The target was ribonucleoside-diphosphate reductase from Micromonosporaceae, possibly a single domain of it. The binder was a 118-residue nanobody.

Target sequence: MKIAESAVIRAVPRMRAGYTMEVRLGAETATLTAGALPDGRLGEVALRSGKHGSTLAGLTDAFSTAVTVALGHGAPLGVIAEELRGARFAPSGHTDDHEIATTSSVVDYVARRLTADFPLD

Starting nanobody: EVQLVESGGGLVQAGGSLRLSCAASGSISSSRVQRWYRQAPGKQRELVASIRSDGIIFYVDSVKGRFTISRDNAENTLYLQMNSLKPEDTAVYYCWDNEDADGENDYWGQGTQVTVSS

This is the structural model for those sequences.
Amino acid sequence: MKIAESAVIRAVPRMRAGYTMEVRLGAETATLTAGALPDGRLGEVALRSGKHGSTLAGLTDAFSTAVTVALGHGAPLGVIAEELRGARFAPSGHTDDHEIATTSSVVDYVARRLTADFPLD
Amino acid sequence: EVQLVESGGGLVQAGGSLRLSCAASGSISSSRVQRWYRQAPGKQRELVASIRSDGIIFYVDSVKGRFTISRDNAENTLYLQMNSLKPEDTAVYYCWDNEDADGENDYWGQGTQVTVSS
Repeated sequence: MKIAESAVIRAVPRMRAGYTMEVRLGAETATLTAGALPDGRLGEVALRSGKHGSTLAGLTDAFSTAVTVALGHGAPLGVIAEELRGARFAPSGHTDDHEIATTSSVVDYVARRLTADFPLD
Repeated sequence: EVQLVESGGGLVQAGGSLRLSCAASGSISSSRVQRWYRQAPGKQRELVASIRSDGIIFYVDSVKGRFTISRDNAENTLYLQMNSLKPEDTAVYYCWDNEDADGENDYWGQGTQVTVSS
């Protein structure tokens, strides 16, 4: 007797609400994709920076996964962002996001950008 | 400090339309994010629509295609055009504004009642 396979309908939905943006931080660029749940709360984060295969690229991919998993388990955005604000590491400095003109790290930037854009709880 | 005053609510039959306004005054930044929220009786306040200073807009799924957020920067006024209204849209509608995109300070209006009869 074979286990009736639950065919997981594997459409990871394309983000129907949210955005993808590019930002320059110091000498680096970053791409932030932020996906909203149907009720507008943040549900998915994809931060990409650094050259393919680099440490920065690998860490931003891991960061994106961890934050997205935490959101999927109900961690409030405000709690996540509070722990991330103020992180200090390169790349840092001036940004081309006029709403967040300087930042101490790409993680600080993302925490501030997301808390401006999405409800915190 | 920012002060927000909503207007335009009222009683309307299902299928009807209303336009809400939110007049902002005080220390207004061009870098702010503006939103509409609503709260039905016995429910938590929920996001309806959001607009960033650079013009990026998003809506919750329940209002997409029916509601339109917009703003008039010269009048410092945020709008919500609500078409094809349904009884489940009945709520107090609030505008929300942060003083700056950094999210340190946020401000709420006192709300305007929207009631959609069937």

Residues are numbered sequentially along each chain, not by an antibody scheme. Target residues are always labelled as such, and all others are the nanobody's. Every structure and every effect on binding came from computational prediction, not measurement.

The site centred on the target's helical stretch from Arg112 to Asp117 and the loop after it, holding Phe118 and Pro119. It also took in target Tyr19 on a strand and the target loops bearing Pro38 to Gly40, Arg85 and Glu99. The starting nanobody met this surface with all three CDRs and part of its framework.

## Candidate 1: position 58

The edit was Phe58 to Ile in CDR2, where the ring had rested against target Phe118. Against the running best, at this point the starting design, it was predicted to win on binding by a wide margin.

Ile58 kept the contact with target Phe118 and added one with target Gly18. A compact, branched hydrophobe probably fitted between them better than a flat ring. The edit was carried forward.

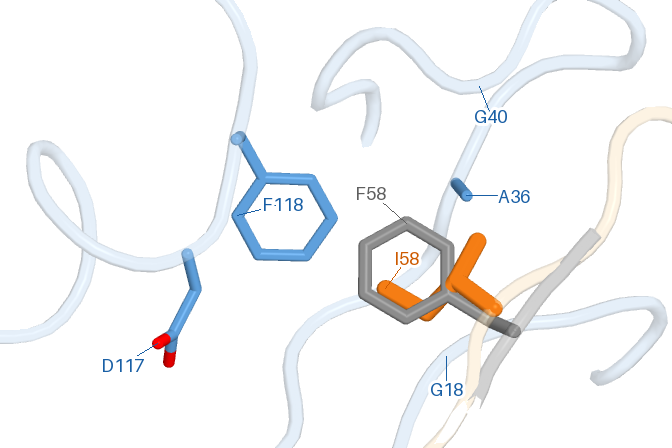
Phe58 to Ile near target Gly18, Asp117 and Phe118, with the old side chain gray, the new one orange and target residues blue. Dashes in these pictures mark polar contacts in a single prediction; the text follows the consensus of the predictions, so the two can differ.

## Candidate 2: positions 31, 54 and 98

The edits were Ser31 to Lys in CDR1, Asp54 to Arg in CDR2 and Asn98 to Tyr in CDR3. Ser31 had lain against target Glu99, which Asp54 only grazed, and Asn98 had brushed target Ala116. Following these edits, the modelled complex was much less stable.

The nanobody could not be placed reliably, so no contacts explained the loss. Offering positive charges near target Glu99 was not enough in this combination. The running best stood.

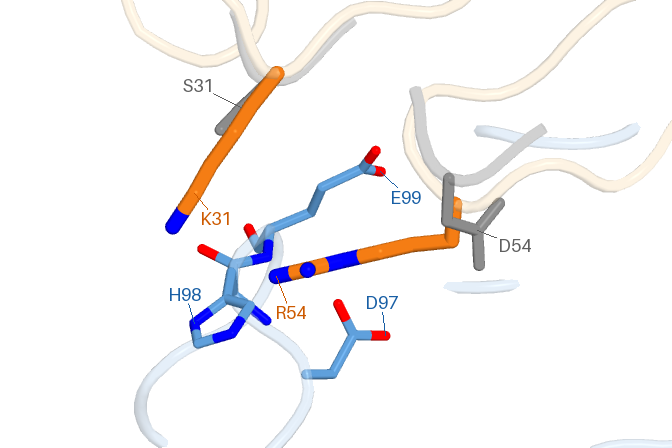
Asp54 to Arg and Ser31 to Lys, overlaid on the earlier pose beside target Asp97, His98 and Glu99.

## Candidate 3: positions 50, 101 and 102

Ser50 in CDR2 went to Arg, while in CDR3 Ala101 went to Gln and Asp102 to Trp. Ser50 had skimmed target Asp117, and Ala101 had touched target Glu99. Asp102 had formed salt bridges with target Arg85 and Arg112, plus a backbone hydrogen bond to the former. Binding-wise, the variant was predicted to be severely impaired.

No dependable pose emerged, and the edits were dropped. Losing the acid between the target's arginines was a plausible cause, though added bulk at 50 or 101 could also have mattered.

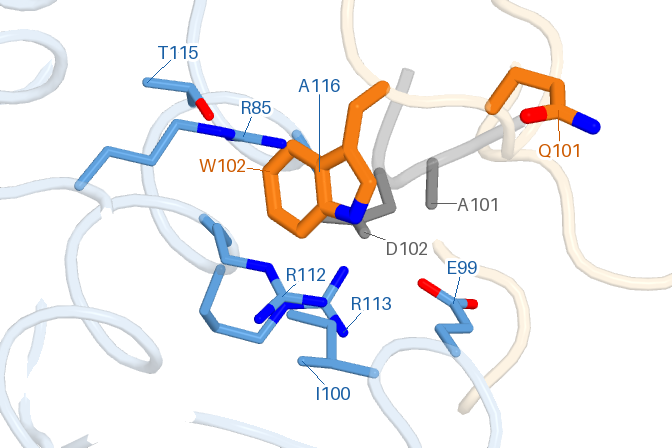
Asp102 to Trp and Ala101 to Gln, overlaid on the earlier pose near target Arg85, Glu99 and Arg112.

## Candidate 4: positions 32, 101 and 104

This candidate combined Arg32 to Leu in CDR1 with Ala101 to Ile and Glu104 to Arg in CDR3. Arg32 had hardly reached target Glu99, Ala101 had sat against it, and Glu104 had no lasting partner. The mutant was classed as affinity-enhancing in the prediction.

Leu32 now lay against target Glu99, Ile101 met target Ile100 and Ala116, and Arg104 stayed free. Packing was lost between Ser31 and target Glu99, Val33 and target Ala116, and Arg52 and target Arg113. The new nonpolar contacts may have outweighed those losses, although no edit was isolated. All three were carried forward.

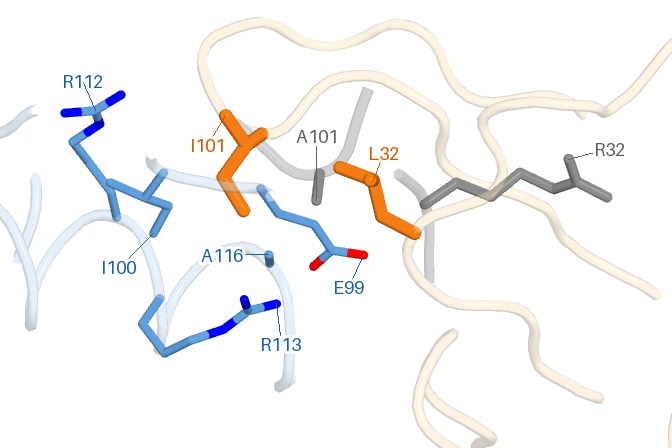
Ala101 to Ile and Arg32 to Leu, with target Glu99, Ile100 and Ala116.

## Candidate 5: positions 58, 59 and 101

The edits were Ile58 to Leu, Tyr59 to Val and Ile101 to Trp. Ile58 had contacted target Gly18 and Phe118, Tyr59 in CDR2 had grazed target Ala17, and Ile101 had covered target Ile100 and Ala116. Per the calculation, the set appeared to compromise binding.

Leu58 and Val59 kept their predecessors' partners, but Trp101 lay against target Arg112 instead. Asp102 lost its salt bridge to that arginine, and Arg35 its packing against target Phe118, while Val33 and Arg52 regained the packing lost in candidate 4. The indole may have been too large for the spot that suited Ile. None of the edits was kept.

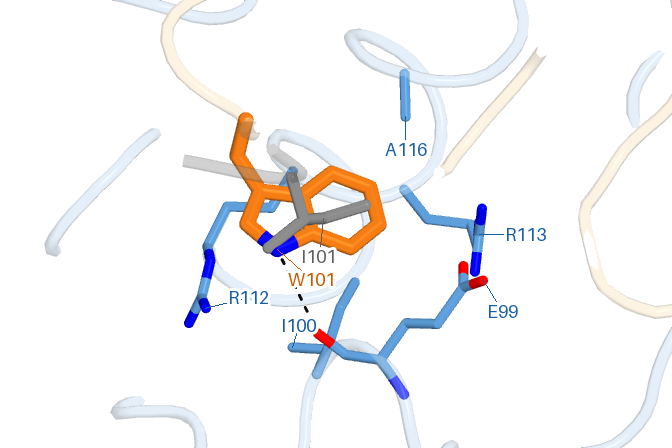
Ile101 to Trp, with target Ile100, Arg112 and Ala116.

## Candidate 6: position 52

The sole edit was Arg52 to Asn in CDR2. The arginine had packed against target Asp117 and formed a salt bridge with it, despite the nearby positive charge of target Arg113. Against the running best, the edit was expected to lose heavily on binding.

Asn52 only just reached target Asp117, and Ile58 slipped off target Gly18. The long, charged side chain was apparently worth more than any repulsion from target Arg113 cost. Arg52 stayed.

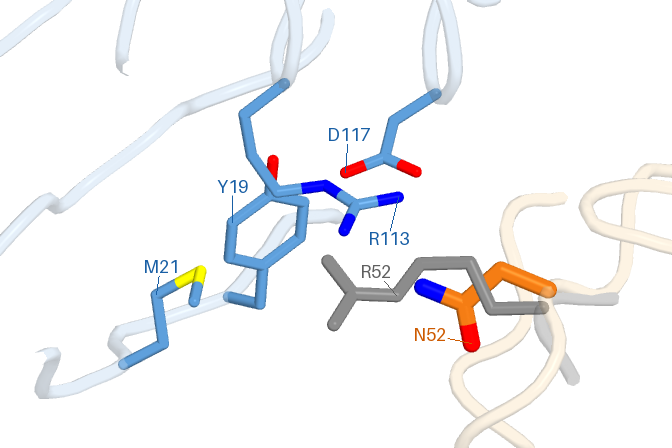
Arg52 to Asn, with target Tyr19, Arg113 and Asp117.

## Candidate 7: position 33

Val33 in CDR1 was changed to Tyr. The valine had made only glancing contact with target Ala116 and Asp117. Following the edit, the computed complex was far less stable.

No trustworthy binding mode was found. A likely reading was that the small valine sat too close to the target helix to leave room for an aromatic ring. It was retained.

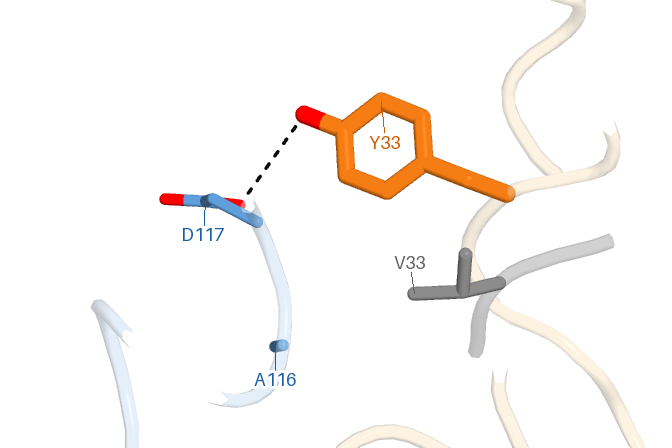
Val33 to Tyr, with target Ala116 and Asp117.

## Candidate 8: positions 35, 53 and 59

The edits were Arg35 to Glu in CDR1, with Ser53 to Tyr and Tyr59 to Asp in CDR2. Arg35 had hydrogen-bonded to the backbone of target Ala116 and Asp117 and lain along target Phe118 and Pro119. Ser53 had hydrogen-bonded to target Glu99, and Tyr59 had brushed target Ala17. For binding, the variant was modelled as badly impaired.

Its placement was uncertain, and it was set aside. Backbone carbonyls at the end of a helix generally favor a positive hydrogen-bond donor, so Glu35 was a suspect, though the other edits could have contributed.

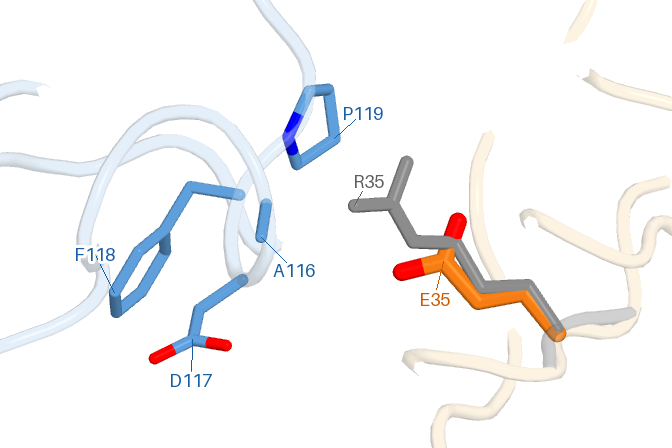
Arg35 to Glu, overlaid on the earlier pose beside target Ala116 to Pro119.

## Candidate 9: positions 52, 56 and 59

The edits, all in CDR2, were Arg52 to Gly, Ile56 to Val and Tyr59 to Gly. Arg52 had paired with target Asp117, Ile56 had leaned on target Tyr19, and Tyr59 had skimmed target Ala17. The predicted classification was strongly affinity-reducing.

The nanobody adopted a different pose. Val56 made a backbone hydrogen bond to target His94, Gly52 grazed the same residue, and Gly59 had no stable contact. Trimming these side chains probably removed what held CDR2 in place, consistent with candidate 6. The running best was unchanged.

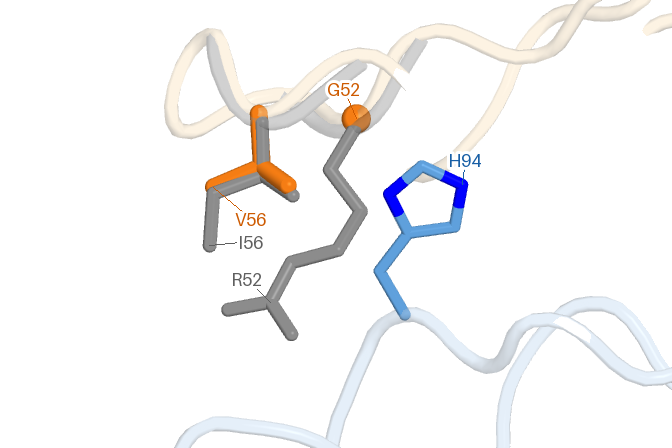
Arg52 to Gly and Ile56 to Val near target His94, with the old binder overlaid on the new pose.

## Candidate 10: positions 31, 35 and 58

Ser31 went to His, Arg35 to Phe and Ile58 to Thr. Ser31 had been marginally in touch with target Glu99, Arg35 had engaged target Ala116 to Pro119, and Ile58 had met target Gly18 and Phe118. By the prediction, the set appeared to compromise binding severely.

The complex could not be modelled with confidence, and the edits were discarded. Phe35 could not donate arginine's hydrogen bonds, and Thr58 offered less nonpolar surface, but their effects could not be separated from each other or from His31.

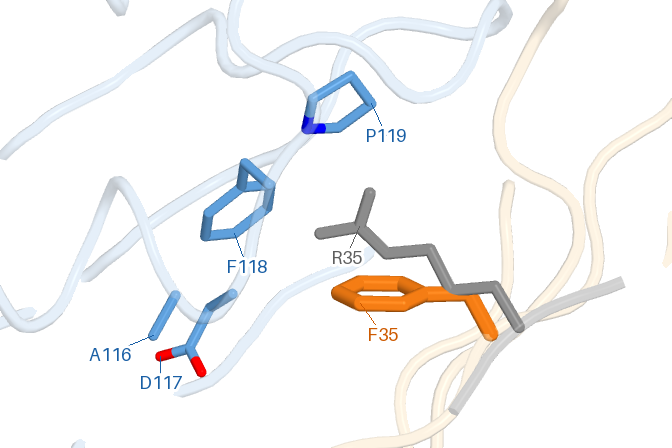
Arg35 to Phe, with target Ala116, Asp117, Phe118 and Pro119.

## Candidate 11: positions 98, 99 and 103

The edits, all in CDR3, were Asn98 to Leu, Glu99 to Arg and Gly103 to Leu. None of the old residues had held a steady contact with the target. Against the running best, this candidate was a likely winner on predicted binding.

Leu98 settled against target Ala116 and Leu103 against target Thr115 and Leu120, while Arg99 found no lasting partner. The leucines plausibly extended the nonpolar cover around the end of the helix, though the gain belonged to the set as a whole. All three edits were carried forward.

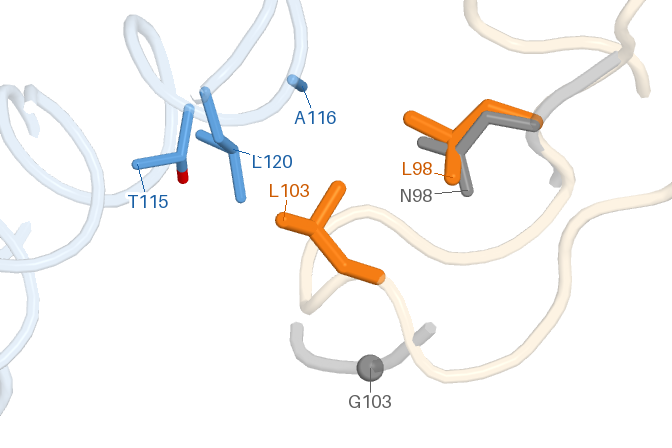
Gly103 to Leu and Asn98 to Leu near target Thr115, Ala116 and Leu120, with the old binder overlaid on the new pose.

## Candidate 12: positions 32, 35 and 58

The edits were Leu32 to Gln, Arg35 to Lys and Ile58 to Tyr. Leu32 had touched target Glu99, and Ile58 target Gly18 and Phe118. Arg35 had bonded to the backbone of target Ala116 and lain against target Phe118 and Pro119. With these edits, the predicted complex was much less stable.

Gln32 kept its contact, and Lys35 kept the hydrogen bond but not the packing. Tyr58 stayed on target Phe118 and traded target Gly18 for hydrogen bonds to the backbone of target Gly40 and Asp117. Arg104 gained a salt bridge with target Glu82 and pressed against the like-charged target Arg85, which lost its bridge to Asp102. The new polar contacts apparently did not repay what was lost, and the edits were dropped.

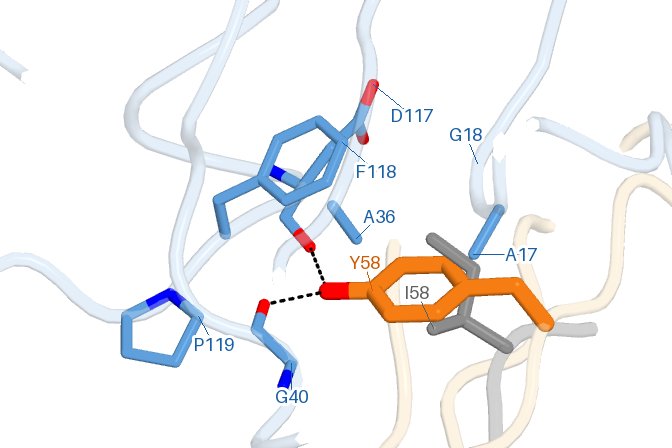
Ile58 to Tyr, with target Gly18, Gly40, Asp117 and Phe118.

## Candidate 13: positions 50, 54 and 102

Ser50 went to Glu, Asp54 to Asn and Asp102 to Ala. Ser50 had grazed target Asp117, Asp54 had no regular partner, and Asp102 had bridged target Arg85 and Arg112. In terms of expected binding, the variant was greatly impaired.

No reliable pose was obtained. Ala102 could not form salt bridges, and Glu50 would have put an acid beside target Asp117, so either might have been responsible. The running best stood.

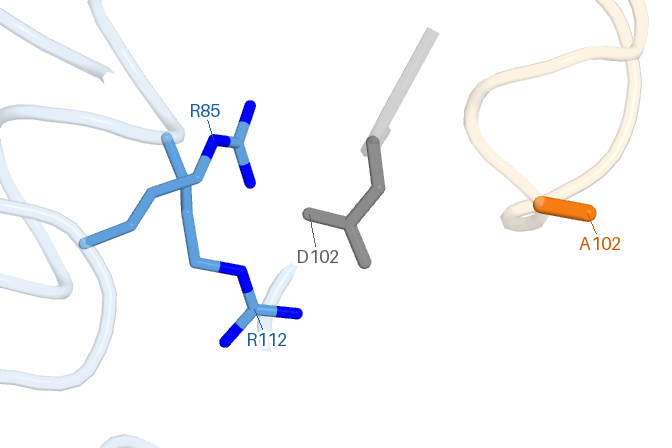
Asp102 to Ala, overlaid on the earlier pose beside target Arg85 and Arg112.

## Candidate 14: positions 35, 98 and 102

The edits were Arg35 to Glu, Leu98 to His and Asp102 to Tyr. Arg35 had engaged target Ala116, Phe118 and Pro119, Leu98 had covered target Ala116, and Asp102 had paired with target Arg85 and Arg112. The mutant was computed to be strongly affinity-reducing.

Its position on the target remained unresolved, and it was not kept. Reversing one well-matched charge while removing another probably cost too much, and His98 may have added to the loss.

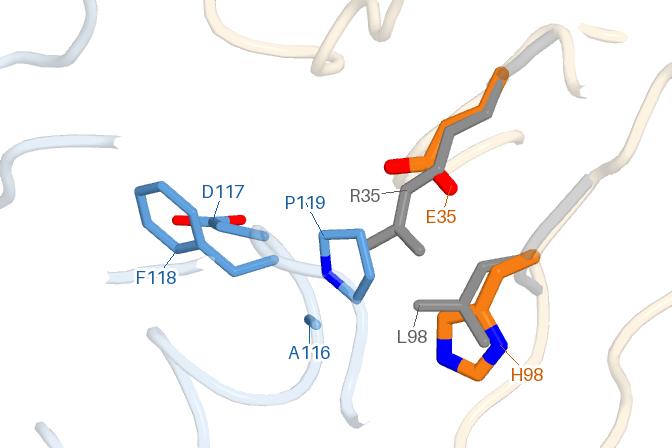
Arg35 to Glu and Leu98 to His, overlaid on the earlier pose beside target Ala116 to Pro119.

## Candidate 15: positions 32, 52 and 98

Leu32 went to Phe, Arg52 to Pro and Leu98 to Lys. The old residues had met target Glu99, Asp117 and Ala116, respectively. According to the modelling, the edits appeared to weaken binding greatly.

No convincing pose was found, and the edits were set aside. Pro52 gave up the salt bridge, which fitted the earlier losses at that position, but the roles of Phe32 and Lys98 were unknown.

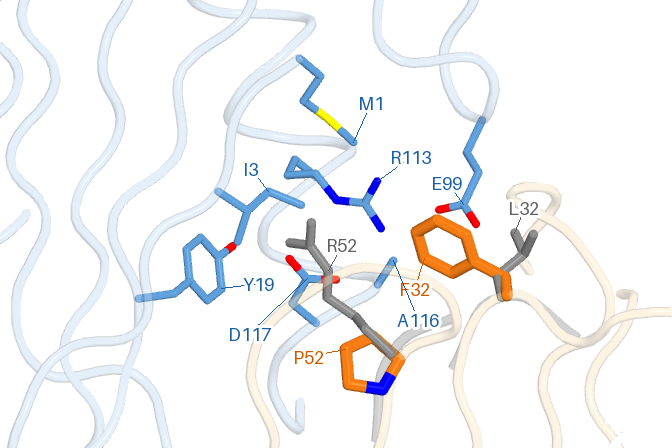
Arg52 to Pro and Leu32 to Phe, overlaid on the earlier pose near target Glu99, Arg113 and Asp117.

## Candidate 16: positions 35, 50 and 54

The edits were Arg35 to Leu, Ser50 to Met and Asp54 to Gly. Arg35 had held target Ala116, Phe118 and Pro119, Ser50 had skimmed target Asp117, and Asp54 had made no steady contact. Against the running best, the candidate was predicted to lose by a large margin.

The nanobody could not be positioned with any certainty. Leu35 lacked arginine's reach and hydrogen bonding, and Met50 may have crowded target Asp117. The edits were not kept.

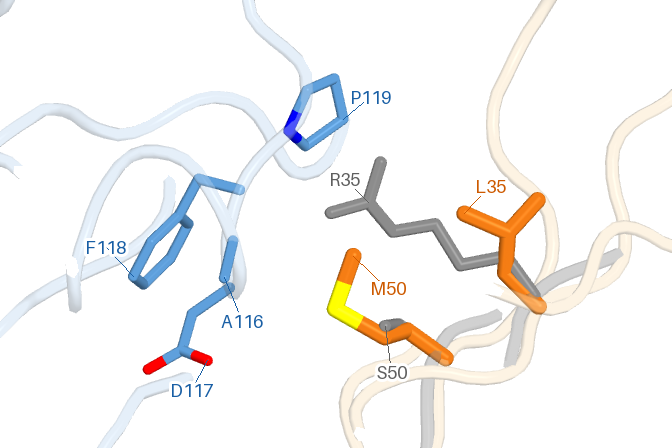
Arg35 to Leu and Ser50 to Met, overlaid on the earlier pose beside target Ala116 to Pro119.

## The resulting design

The best design overall was candidate 11, carrying Leu32, Ile58, Leu98, Arg99, Ile101, Leu103 and Arg104. Its predicted binding was far better than the start's, and its interface was modelled with confidence.

Final nanobody: EVQLVESGGGLVQAGGSLRLSCAASGSISSSLVQRWYRQAPGKQRELVASIRSDGIIIYVDSVKGRFTISRDNAENTLYLQMNSLKPEDTAVYYCWDLRDIDLRNDYWGQGTQVTVSS

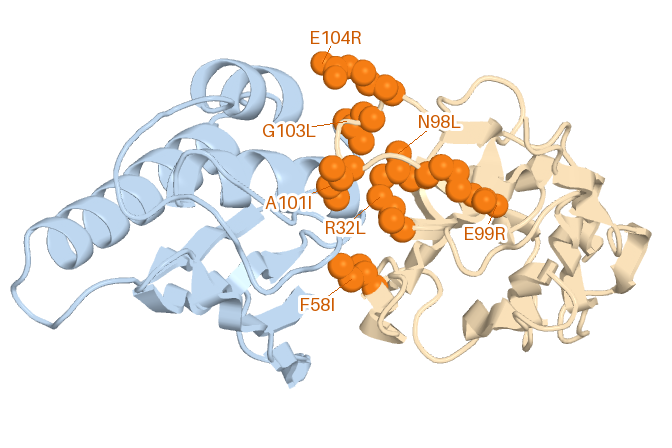
The whole final complex, with the target pale blue, the nanobody pale orange and side chains that differ from the start as orange spheres.

## What the predictions favored

The predictions favored charged anchors surrounded by medium-sized aliphatic side chains. The anchors were Arg52 on target Asp117, Arg35 on the backbone of target Ala116 and along target Phe118 and Pro119, and Asp102 between target Arg85 and Arg112. Every candidate that replaced one was predicted to be much worse, though only Arg52 was tested alone.

Among the nonpolar contacts, Ile58 against target Gly18 and Phe118 was the only isolated gain. Leu32 on target Glu99, Ile101 on target Ile100 and Ala116, Leu98 on target Ala116, and Leu103 on target Thr115 and Leu120 arrived in favorable groups. Arg99 and Arg104 came with them but had no steady contact.

Ser53 kept its hydrogen bond to target Glu99, and Ile56 stayed against target Tyr19. The framework residues Leu47, Val60 and Asp61, never edited, held the target's Pro38 to Gly40 loop, with Leu47 also touching target Pro119.

The predictions argued against removing the anchors' charges, placing a bulky ring at 33, or returning to one at 58. Less firmly, since the edits came in groups, they argued against Trp at 101, larger residues at 50, and trading nonpolar packing for extra polar contacts.